The target is a helix-turn-helix DNA binding domain protein.

Target sequence: MKPISTATLKKRREREGYSQRQLALLCKCTQAAISALECGTMTQCSEDLANQIAKWLRRDVDELFIRNEDSRVARMTNAAGSKRQPVAA

Starting nanobody (VHH), numbered sequentially along the chain like the target: QVQLQESGGGLVQPGGSLRLSCAASGSINSNYAVGWYRQAPGKQREPVAISLSDSNIDYAEPVKGRFTISRDNAQNKVYLQMNSLKPEDTAVYYCWLAHLSTHEQSWGQGTQVTVSS

Folding the sequences together gives this model.
């Protein structure tokens, strides 16, 4: 998943009163990961991390993050077992 | 729902110390984060100390080295030892508890701490 808006993610954290380090502690991730998501150098994170961030920020994950076509590719490799043949949509 | 009640607030001179206590109505265990927040007049409520475990604690920069969070899971209590108090520490202090798996949060009603000559 990736942030819908890096600015919105940062504003929501600041409204909850968390530093990047405090939010990282609660999400059991590094402060660098929070910083990278907020500045746009990390354009994807795990679904688990996105859910943790959203829950601590008291938002639904779909308000802050988008599931994209890259998540379908990851599920395709799990479902097919044949990574050389893309599944037709 | 865990209910929380703070005690130990009051008026203290600059440089003084206070110990805040928070009693929880249910069992506190390793599945809970505990913390203390404060809200000064005209400011947003802010975390002061958050603890996931004895080795996983975060303090806000203004209180590092002066405040210590602890908990007693056997007695279902959370503490905040506040040393070297400054006038800028004047606020209502709230006990906070969150279940790490469900993210359900509980707040106390707050206790006033006033640091003044």
């Amino acid at each position: 998943m990736k942030p819908i808006s890096t600015a919105t993610l940062k504003k929501r954290r600041e409204r909850e009163g968390y530093s990047q380090r405090q939010l990282a502690l609660l999400c059991k991730c590094t402060q660098a990961a929070i910083s990278a998501l907020e500045c746009g150098t990390m354009t994807q994170c795990s679904e688990d991390l996105a859910n943790q961030i959203a829950k601590w920020l008291r938002r639904d994950v779909d308000e802050l993050f988008i599931r994209n076509e890259d998540s379908r590719v990851a599920r395709m490799t799990n479902a097919a077992g044949s990574k050389r043949q893309p599944v037709a949509a | 729902q865990v209910q929380l009640q703070e005690s130990g607030g009051g008026l203290v001179q600059p440089g003084g110390s206070l110990r805040l206590s928070c009693a929880a109505s249910g069992s506190i265990n390793s599945n809970y984060a505990v913390g203390w927040y404060r809200q000064a007049p005209g400011k947003q409520r802010e975390p002061v100390a958050i603890s996931l475990s004895d080795s996983n604690i975060d303090y806000a920069e203004p209180v590092k080295g002066r405040f210590t969070i602890s908990r007693d899971n056997a007695q279902n209590k959370v503490y905040l030892q506040m040393n070297s108090l400054k006038p800028e520490d004047t606020a209502v202090y709230y006990c906070w508890l969150a279940h790490l798996s469900t993210h359900e949060q509980s707040w106390g009603q707050g206790t006033q701490v006033t640091v003044s000559s």

All structures and effects described here come from computational prediction, and none has been confirmed by experiment.

## Mutant 1: N56R and Y59S

Both changes lie in the nanobody's CDR2, where Asn56 packs against target Leu25 and Tyr59 only grazes target Arg21. The pair is predicted to leave binding essentially unchanged, so the starting design remains the current lead. The new arginine brushes target Leu25 and Lys28, and the serine brushes target Gln22. Such marginal contacts suggest that both positions sit at the edge of the interface.

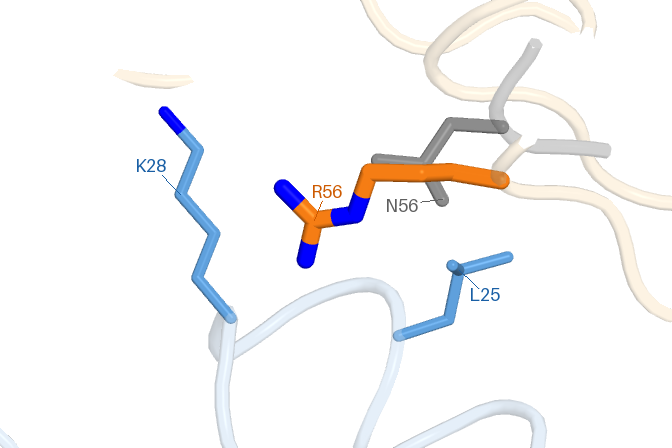
N56R near target Leu25 and Lys28, with the old side chain in gray, the new one in orange and target residues in blue. The close-ups each come from a single predicted structure, whose polar contacts are dashed; the text counts only contacts that most of the models share.

## Mutant 2: L52M and H103D

Nanobody Leu52, in CDR2, rests on target Leu25 and Lys28. His103, in CDR3, hydrogen bonds to target Gln52 and packs against target Lys55 and Trp56. This mutant is predicted to weaken binding and is dropped. It has no reliable pose from which to read new contacts. Aspartate may suit the aromatic surface of Trp56 poorly, and methionine is more flexible than leucine, but the two effects cannot be separated.

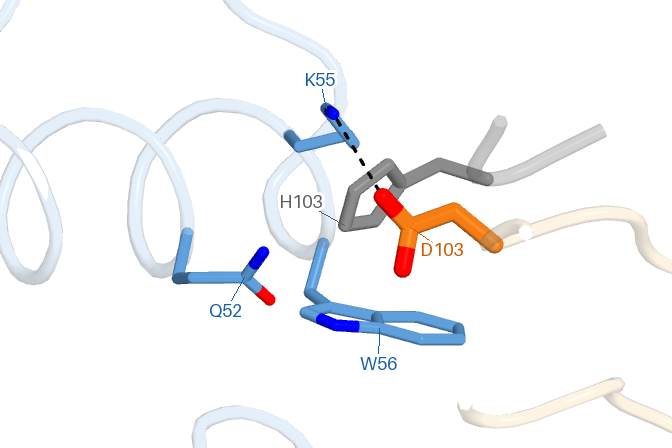
H103D with target Gln52, Lys55 and Trp56.

## Mutant 3: D58R and A98V

In CDR2, Asp58 packs against target Arg21 and Gln22, forming a salt bridge with the first and a hydrogen bond with the second. In CDR3, Ala98 lies against target Trp56. Together the changes are predicted to weaken binding, and the current lead stands. The mutant cannot be placed with confidence. An arginine facing Arg21 could be repelled, while a branched valine could crowd Trp56.

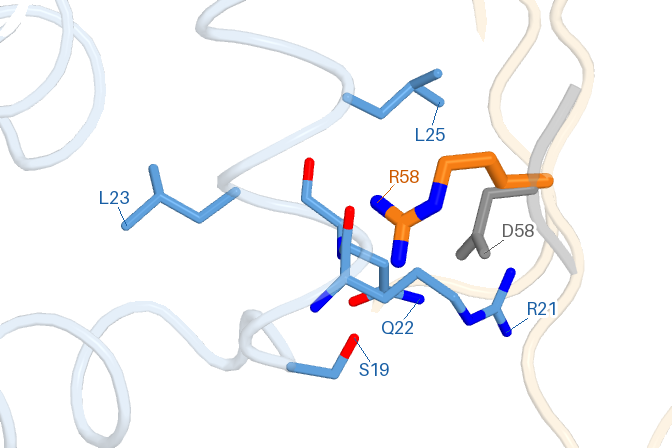
D58R overlaid on the earlier design's pose, near target Arg21, Gln22 and Leu25.

## Mutant 4: I50T and N56A

Nanobody Ile50, in CDR2, packs against target Leu25 and Leu26, and Asn56 also contacts Leu25. The combination is predicted to strengthen binding and becomes the current lead. Thr50 keeps contact with Leu25 and now both packs against and hydrogen bonds to target Gln22, while Ala56 only skims Leu25. Threonine offers a methyl group and a hydroxyl, which plausibly suit a helix face where a leucine adjoins a glutamine. Neither change is tested alone, so the gain belongs to the pair.

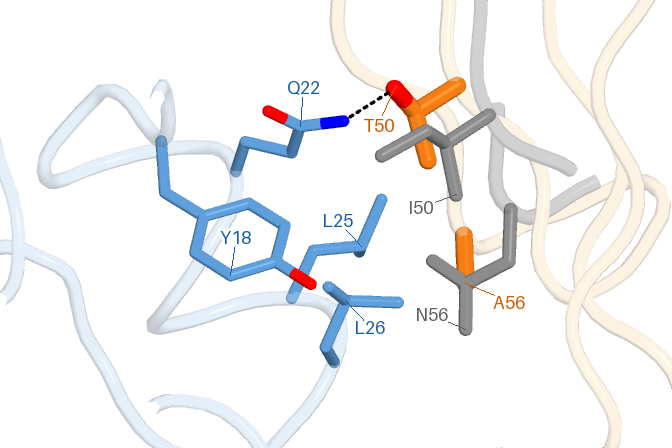
I50T and N56A with target Tyr18, Gln22, Leu25 and Leu26.

## Mutant 5: L52V and A98Y

In the current lead, Leu52 packs against target Leu25 and Ala98 against target Trp56. Changing both is predicted to weaken binding greatly, and the mutant is discarded. No dependable pose emerges. Valine only trims the leucine, whereas tyrosine puts a large ring where a methyl group meets Trp56. Crowding at position 98 is therefore a reasonable, though unproven, explanation.

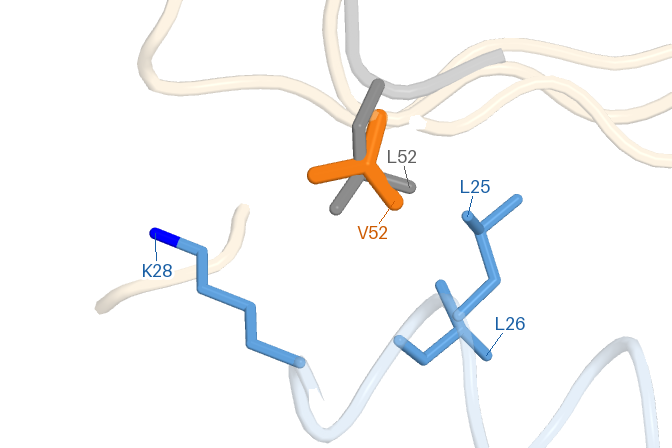
L52V superimposed on the earlier design's pose, beside target Leu25, Leu26 and Lys28.

## Mutant 6: T50E and L52I

These CDR2 changes replace Thr50, which hydrogen bonds to target Gln22 and packs against Gln22 and Leu25, and Leu52, which also rests on Leu25. The mutant is predicted to weaken binding sharply, leaving mutant 4 as the current lead. Its placement on the target is uncertain. Isoleucine preserves the nonpolar character of position 52, so the long, charged glutamate is the more suspect change.

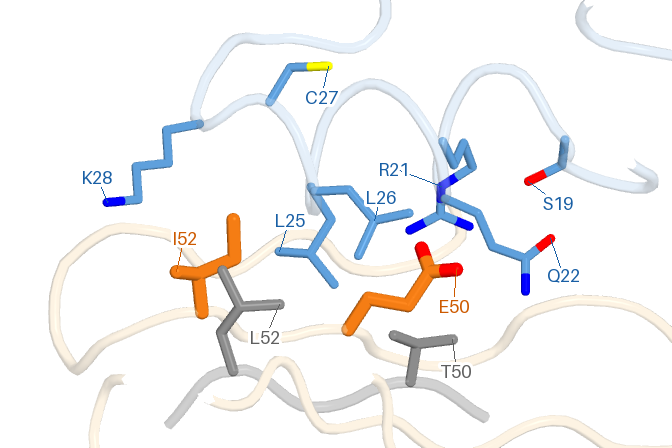
L52I and T50E near target Gln22, Leu25, Leu26 and Lys28.

## Mutant 7: L52K

Here the only change is to nanobody Leu52, which packs against target Leu25. Lysine is predicted to weaken binding substantially and is not kept. Without a trustworthy pose the cause can only be inferred: a positive charge is a poor partner for Leu25 and may also be repelled by nearby target Lys28.

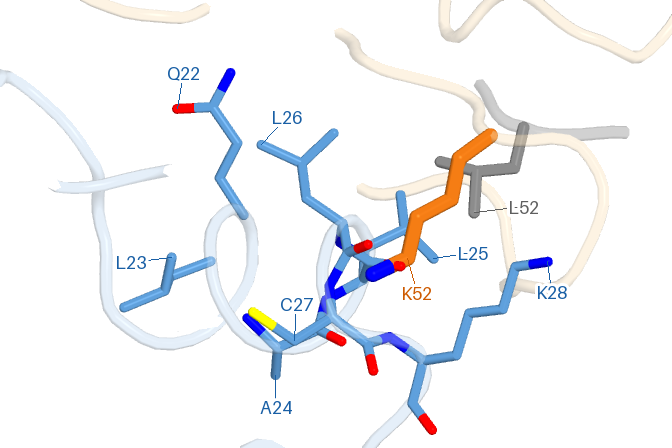
L52K overlaid on the earlier design's pose, near target Leu25, Leu26 and Lys28.

## Mutant 8: T50I and A56Y

This mutant restores isoleucine in place of nanobody Thr50, the hydrogen bond partner of target Gln22, and enlarges Ala56, which only skims target Leu25. It is predicted to weaken binding, so the current lead is retained. The complex has no well-defined pose. Isoleucine cannot form the side-chain hydrogen bond, but the starting design docks with it, so the tyrosine may contribute as well.

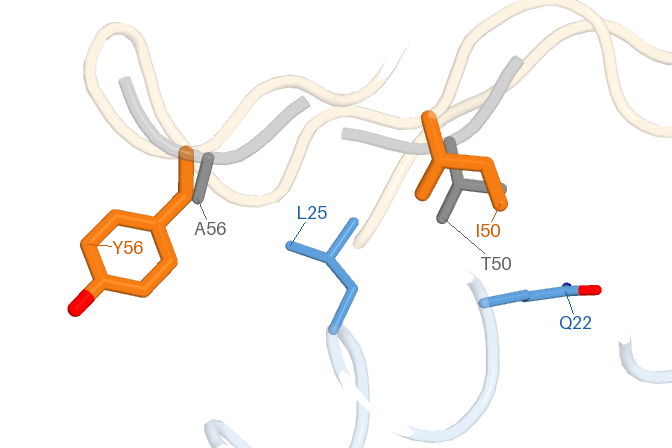
T50I and A56Y with target Gln22 and Leu25.

## Mutant 9: L52D and W96Y

Each of the original residues contacts a target leucine: Leu52 in CDR2 meets Leu25, and Trp96 in CDR3 meets Leu26. The pair of changes is predicted to weaken binding severely and is set aside. No reliable arrangement is found. Aspartate brings a charge to a nonpolar patch, and tyrosine offers less surface than tryptophan, so either could undermine packing.

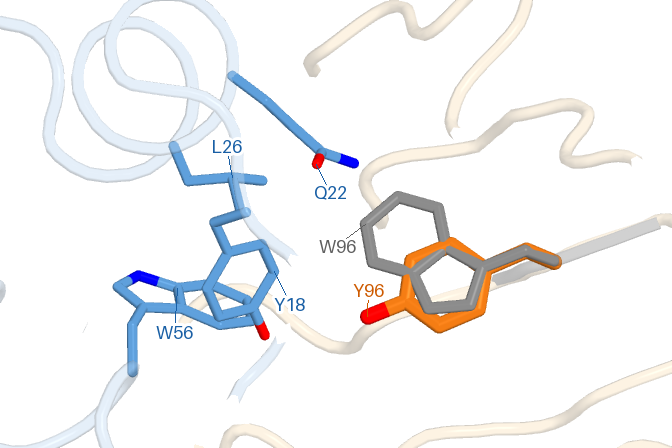
W96Y placed on the earlier design's pose, with target Tyr18, Gln22, Leu26 and Trp56.

## Mutant 10: L52F and D58W

Aromatic side chains replace nanobody Leu52, which rests on target Leu25, and Asp58, which packs against target Arg21 and forms a salt bridge with it. The mutant is predicted to weaken binding by a wide margin, and the current lead is unchanged. Its pose is too uncertain to interpret. The two rings may simply be too bulky for CDR2 to lie close to this helix.

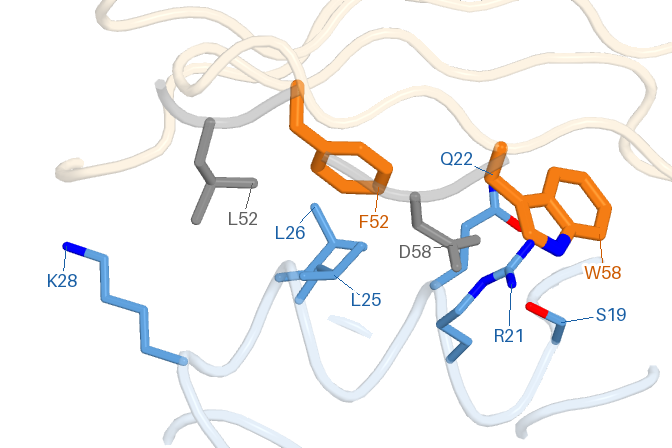
D58W and L52F near target Arg21, Gln22, Leu25 and Lys28.

## Mutant 11: T50E

The glutamate from mutant 6 now appears alone, replacing the nanobody threonine that contacts target Gln22 and Leu25. It is predicted to weaken binding greatly and is rejected. Again there is no convincing pose. This change is enough to account for the result of mutant 6, probably because a long, charged side chain fits badly into the space beside Gln22 and Leu25.

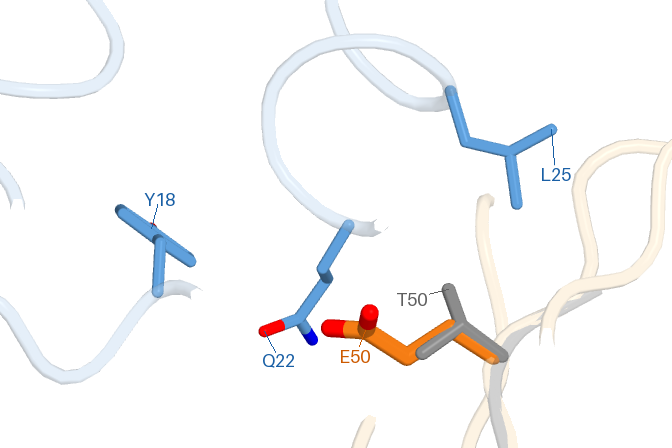
T50E overlaid on the earlier design's pose, with target Tyr18, Gln22 and Leu25.

## Mutant 12: L52F

The phenylalanine from mutant 10 is introduced alone, in place of the nanobody leucine that packs against target Leu25. This change is predicted to weaken binding sharply, and mutant 4 stays the current lead. No pose is well supported. Nonpolar character alone appears insufficient here, and a rigid ring may exceed the available room. The result also means that mutant 10 says little about tryptophan at position 58.

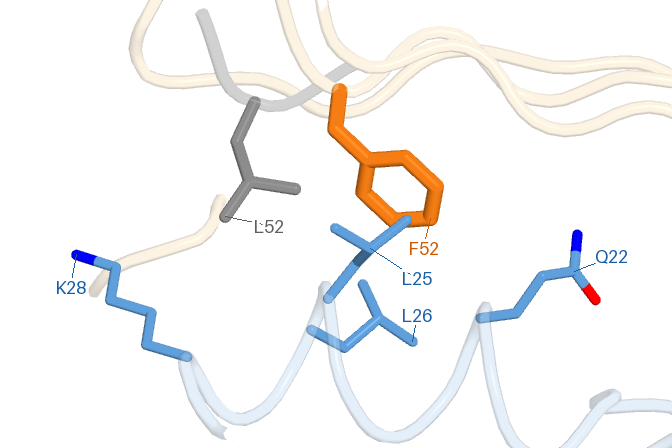
L52F with target Gln22, Leu25, Leu26 and Lys28.

## Mutant 13: H103V

Nanobody His103, in CDR3, hydrogen bonds to target Gln52 and packs against target Lys55 and Trp56. Valine is predicted to strengthen binding, making this mutant the current lead. The Gln52 bond is lost, but Val103 keeps the packing and extends it to target Arg58. Hydrogen bonds also appear elsewhere, from nanobody Tyr37 to the backbone of target Gly17 and from the backbone of nanobody Leu100 to target Lys55. A compact nonpolar side chain probably fits better against the tryptophan ring and the aliphatic stems of the lysine and arginine, letting the nanobody settle closer.

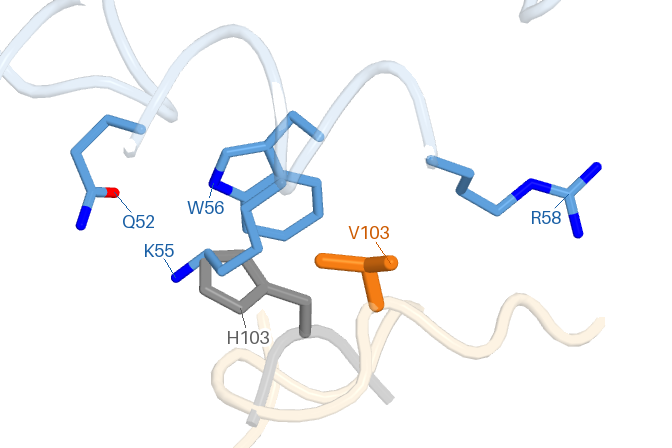
H103V with target Gln52, Lys55, Trp56 and Arg58.

## Mutant 14: A33F and A98T

Ala33, in CDR1, makes only glancing contact with target Leu26, and Ala98, in CDR3, packs against target Trp56. Enlarging both is predicted to weaken binding substantially, so neither change is carried forward. The mutant lacks a reliable pose. Both alanines may occupy tight spaces. Every larger residue tried at position 98 accompanies a predicted loss, though always alongside another change.

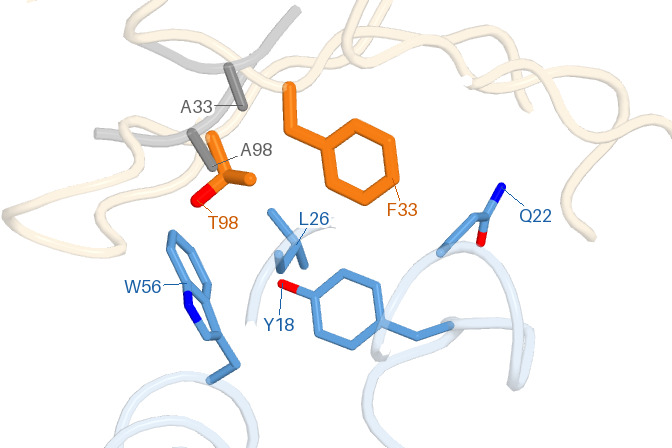
A33F and A98T near target Tyr18, Gln22, Leu26 and Trp56.

## Mutant 15: W96F and H99L

Within CDR3, Trp96 packs against target Leu26, while His99 just grazes target Trp56. These changes are predicted to weaken binding greatly, and mutant 13 remains the current lead. Phe96 makes no consistent contact with the target, and Leu99 stays as peripheral as the histidine. The smaller ring seems unable to reach Leu26, which makes position 96 the likelier source of the loss, although it is not isolated.

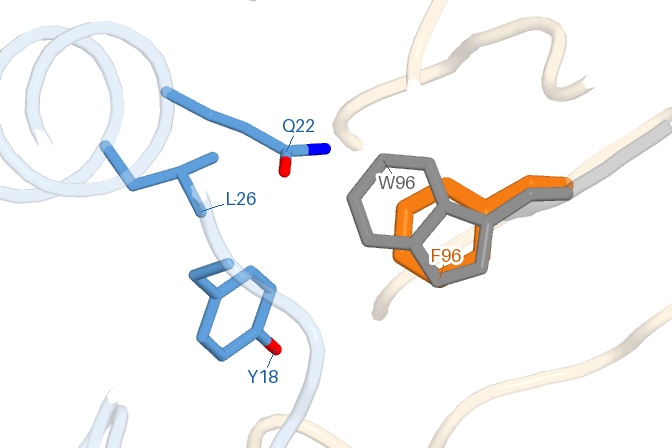
W96F with target Tyr18, Gln22 and Leu26.

## Mutant 16: L52V and D58V

In the current lead, nanobody Leu52 packs against target Lys28, and Asp58 packs against target Arg21 and forms a salt bridge with it. The two valines are predicted to strengthen binding, and this mutant becomes the current lead. Val52 packs against target Leu25, and Val58 against both Arg21 and Leu25. Framework residue Glu61 takes over the salt bridge to Arg21, and nanobody Lys64 no longer sits close to that like charge.

The gain plausibly comes from better nonpolar coverage of Leu25 with Arg21 still paired, but it cannot be assigned to either valine. That Val52 is accommodated here points to A98Y as the problem in mutant 5, although the backgrounds differ.

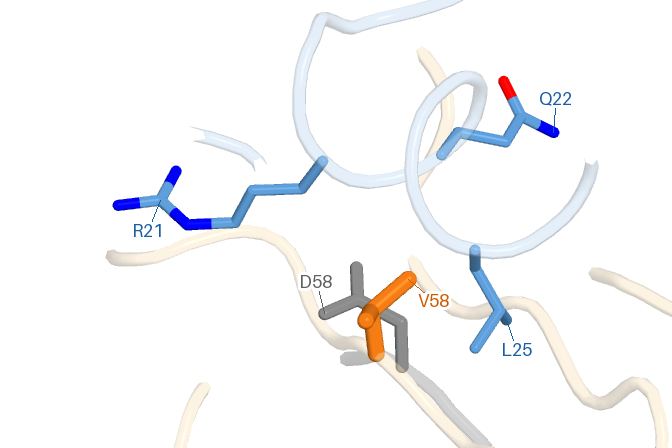
D58V with target Arg21, Gln22 and Leu25.

## Overall design and target preferences

Mutant 16 is the best design overall, carrying I50T, L52V, N56A, D58V and H103V. It is predicted to bind far more strongly than the starting nanobody, and its interface is modelled with moderate confidence.

Final sequence: QVQLQESGGGLVQPGGSLRLSCAASGSINSNYAVGWYRQAPGKQREPVATSVSDSAIVYAEPVKGRFTISRDNAQNKVYLQMNSLKPEDTAVYYCWLAHLSTVEQSWGQGTQVTVSS

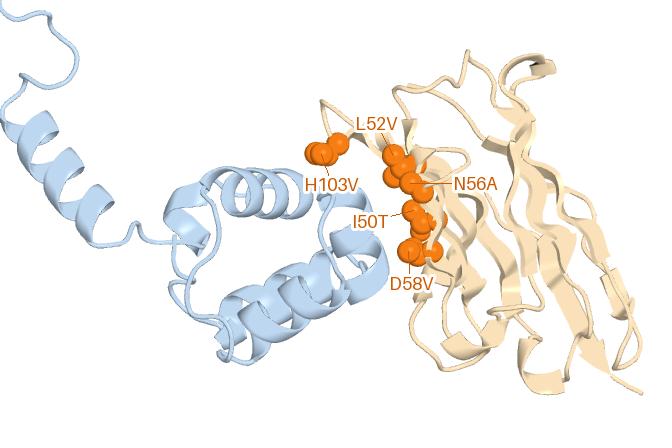
The whole final complex, with the target in pale blue, the nanobody in pale orange and side chains that differ from the start as orange spheres.

Along the target helix bearing Arg21, Gln22, Leu25 and Leu26, the predictions favor compact CDR2 side chains: threonine at 50 to hydrogen bond with Gln22, and valines at 52 and 58 to cover Leu25. Position 56 is peripheral and can be alanine. The framework completes this contact, with Glu61 pairing with target Arg21, Pro47 packing against target Ser19 and Gln22, and Tyr37 hydrogen bonding to target Gln22 and the Gly17 backbone.

In CDR3, the predictions favor the full reach of Trp96 toward target Leu26, a small Ala98 against target Trp56, and a nonpolar Val103 against target Lys55, Trp56 and Arg58. Nanobody Leu100 adds packing against Trp56 and a backbone hydrogen bond to Lys55, and Gln105 hydrogen bonds to target Tyr18.

The changes most clearly disfavored are glutamate at 50 and lysine or phenylalanine at 52, each tested alone. Paired changes also argue, less firmly, against enlarging Ala33 or Ala98, shrinking Trp96, and placing arginine at 58 or aspartate at 103. In general, the predictions favor close-fitting, uncharged side chains against the target's leucines and tryptophan, with an acidic partner nearby for Arg21.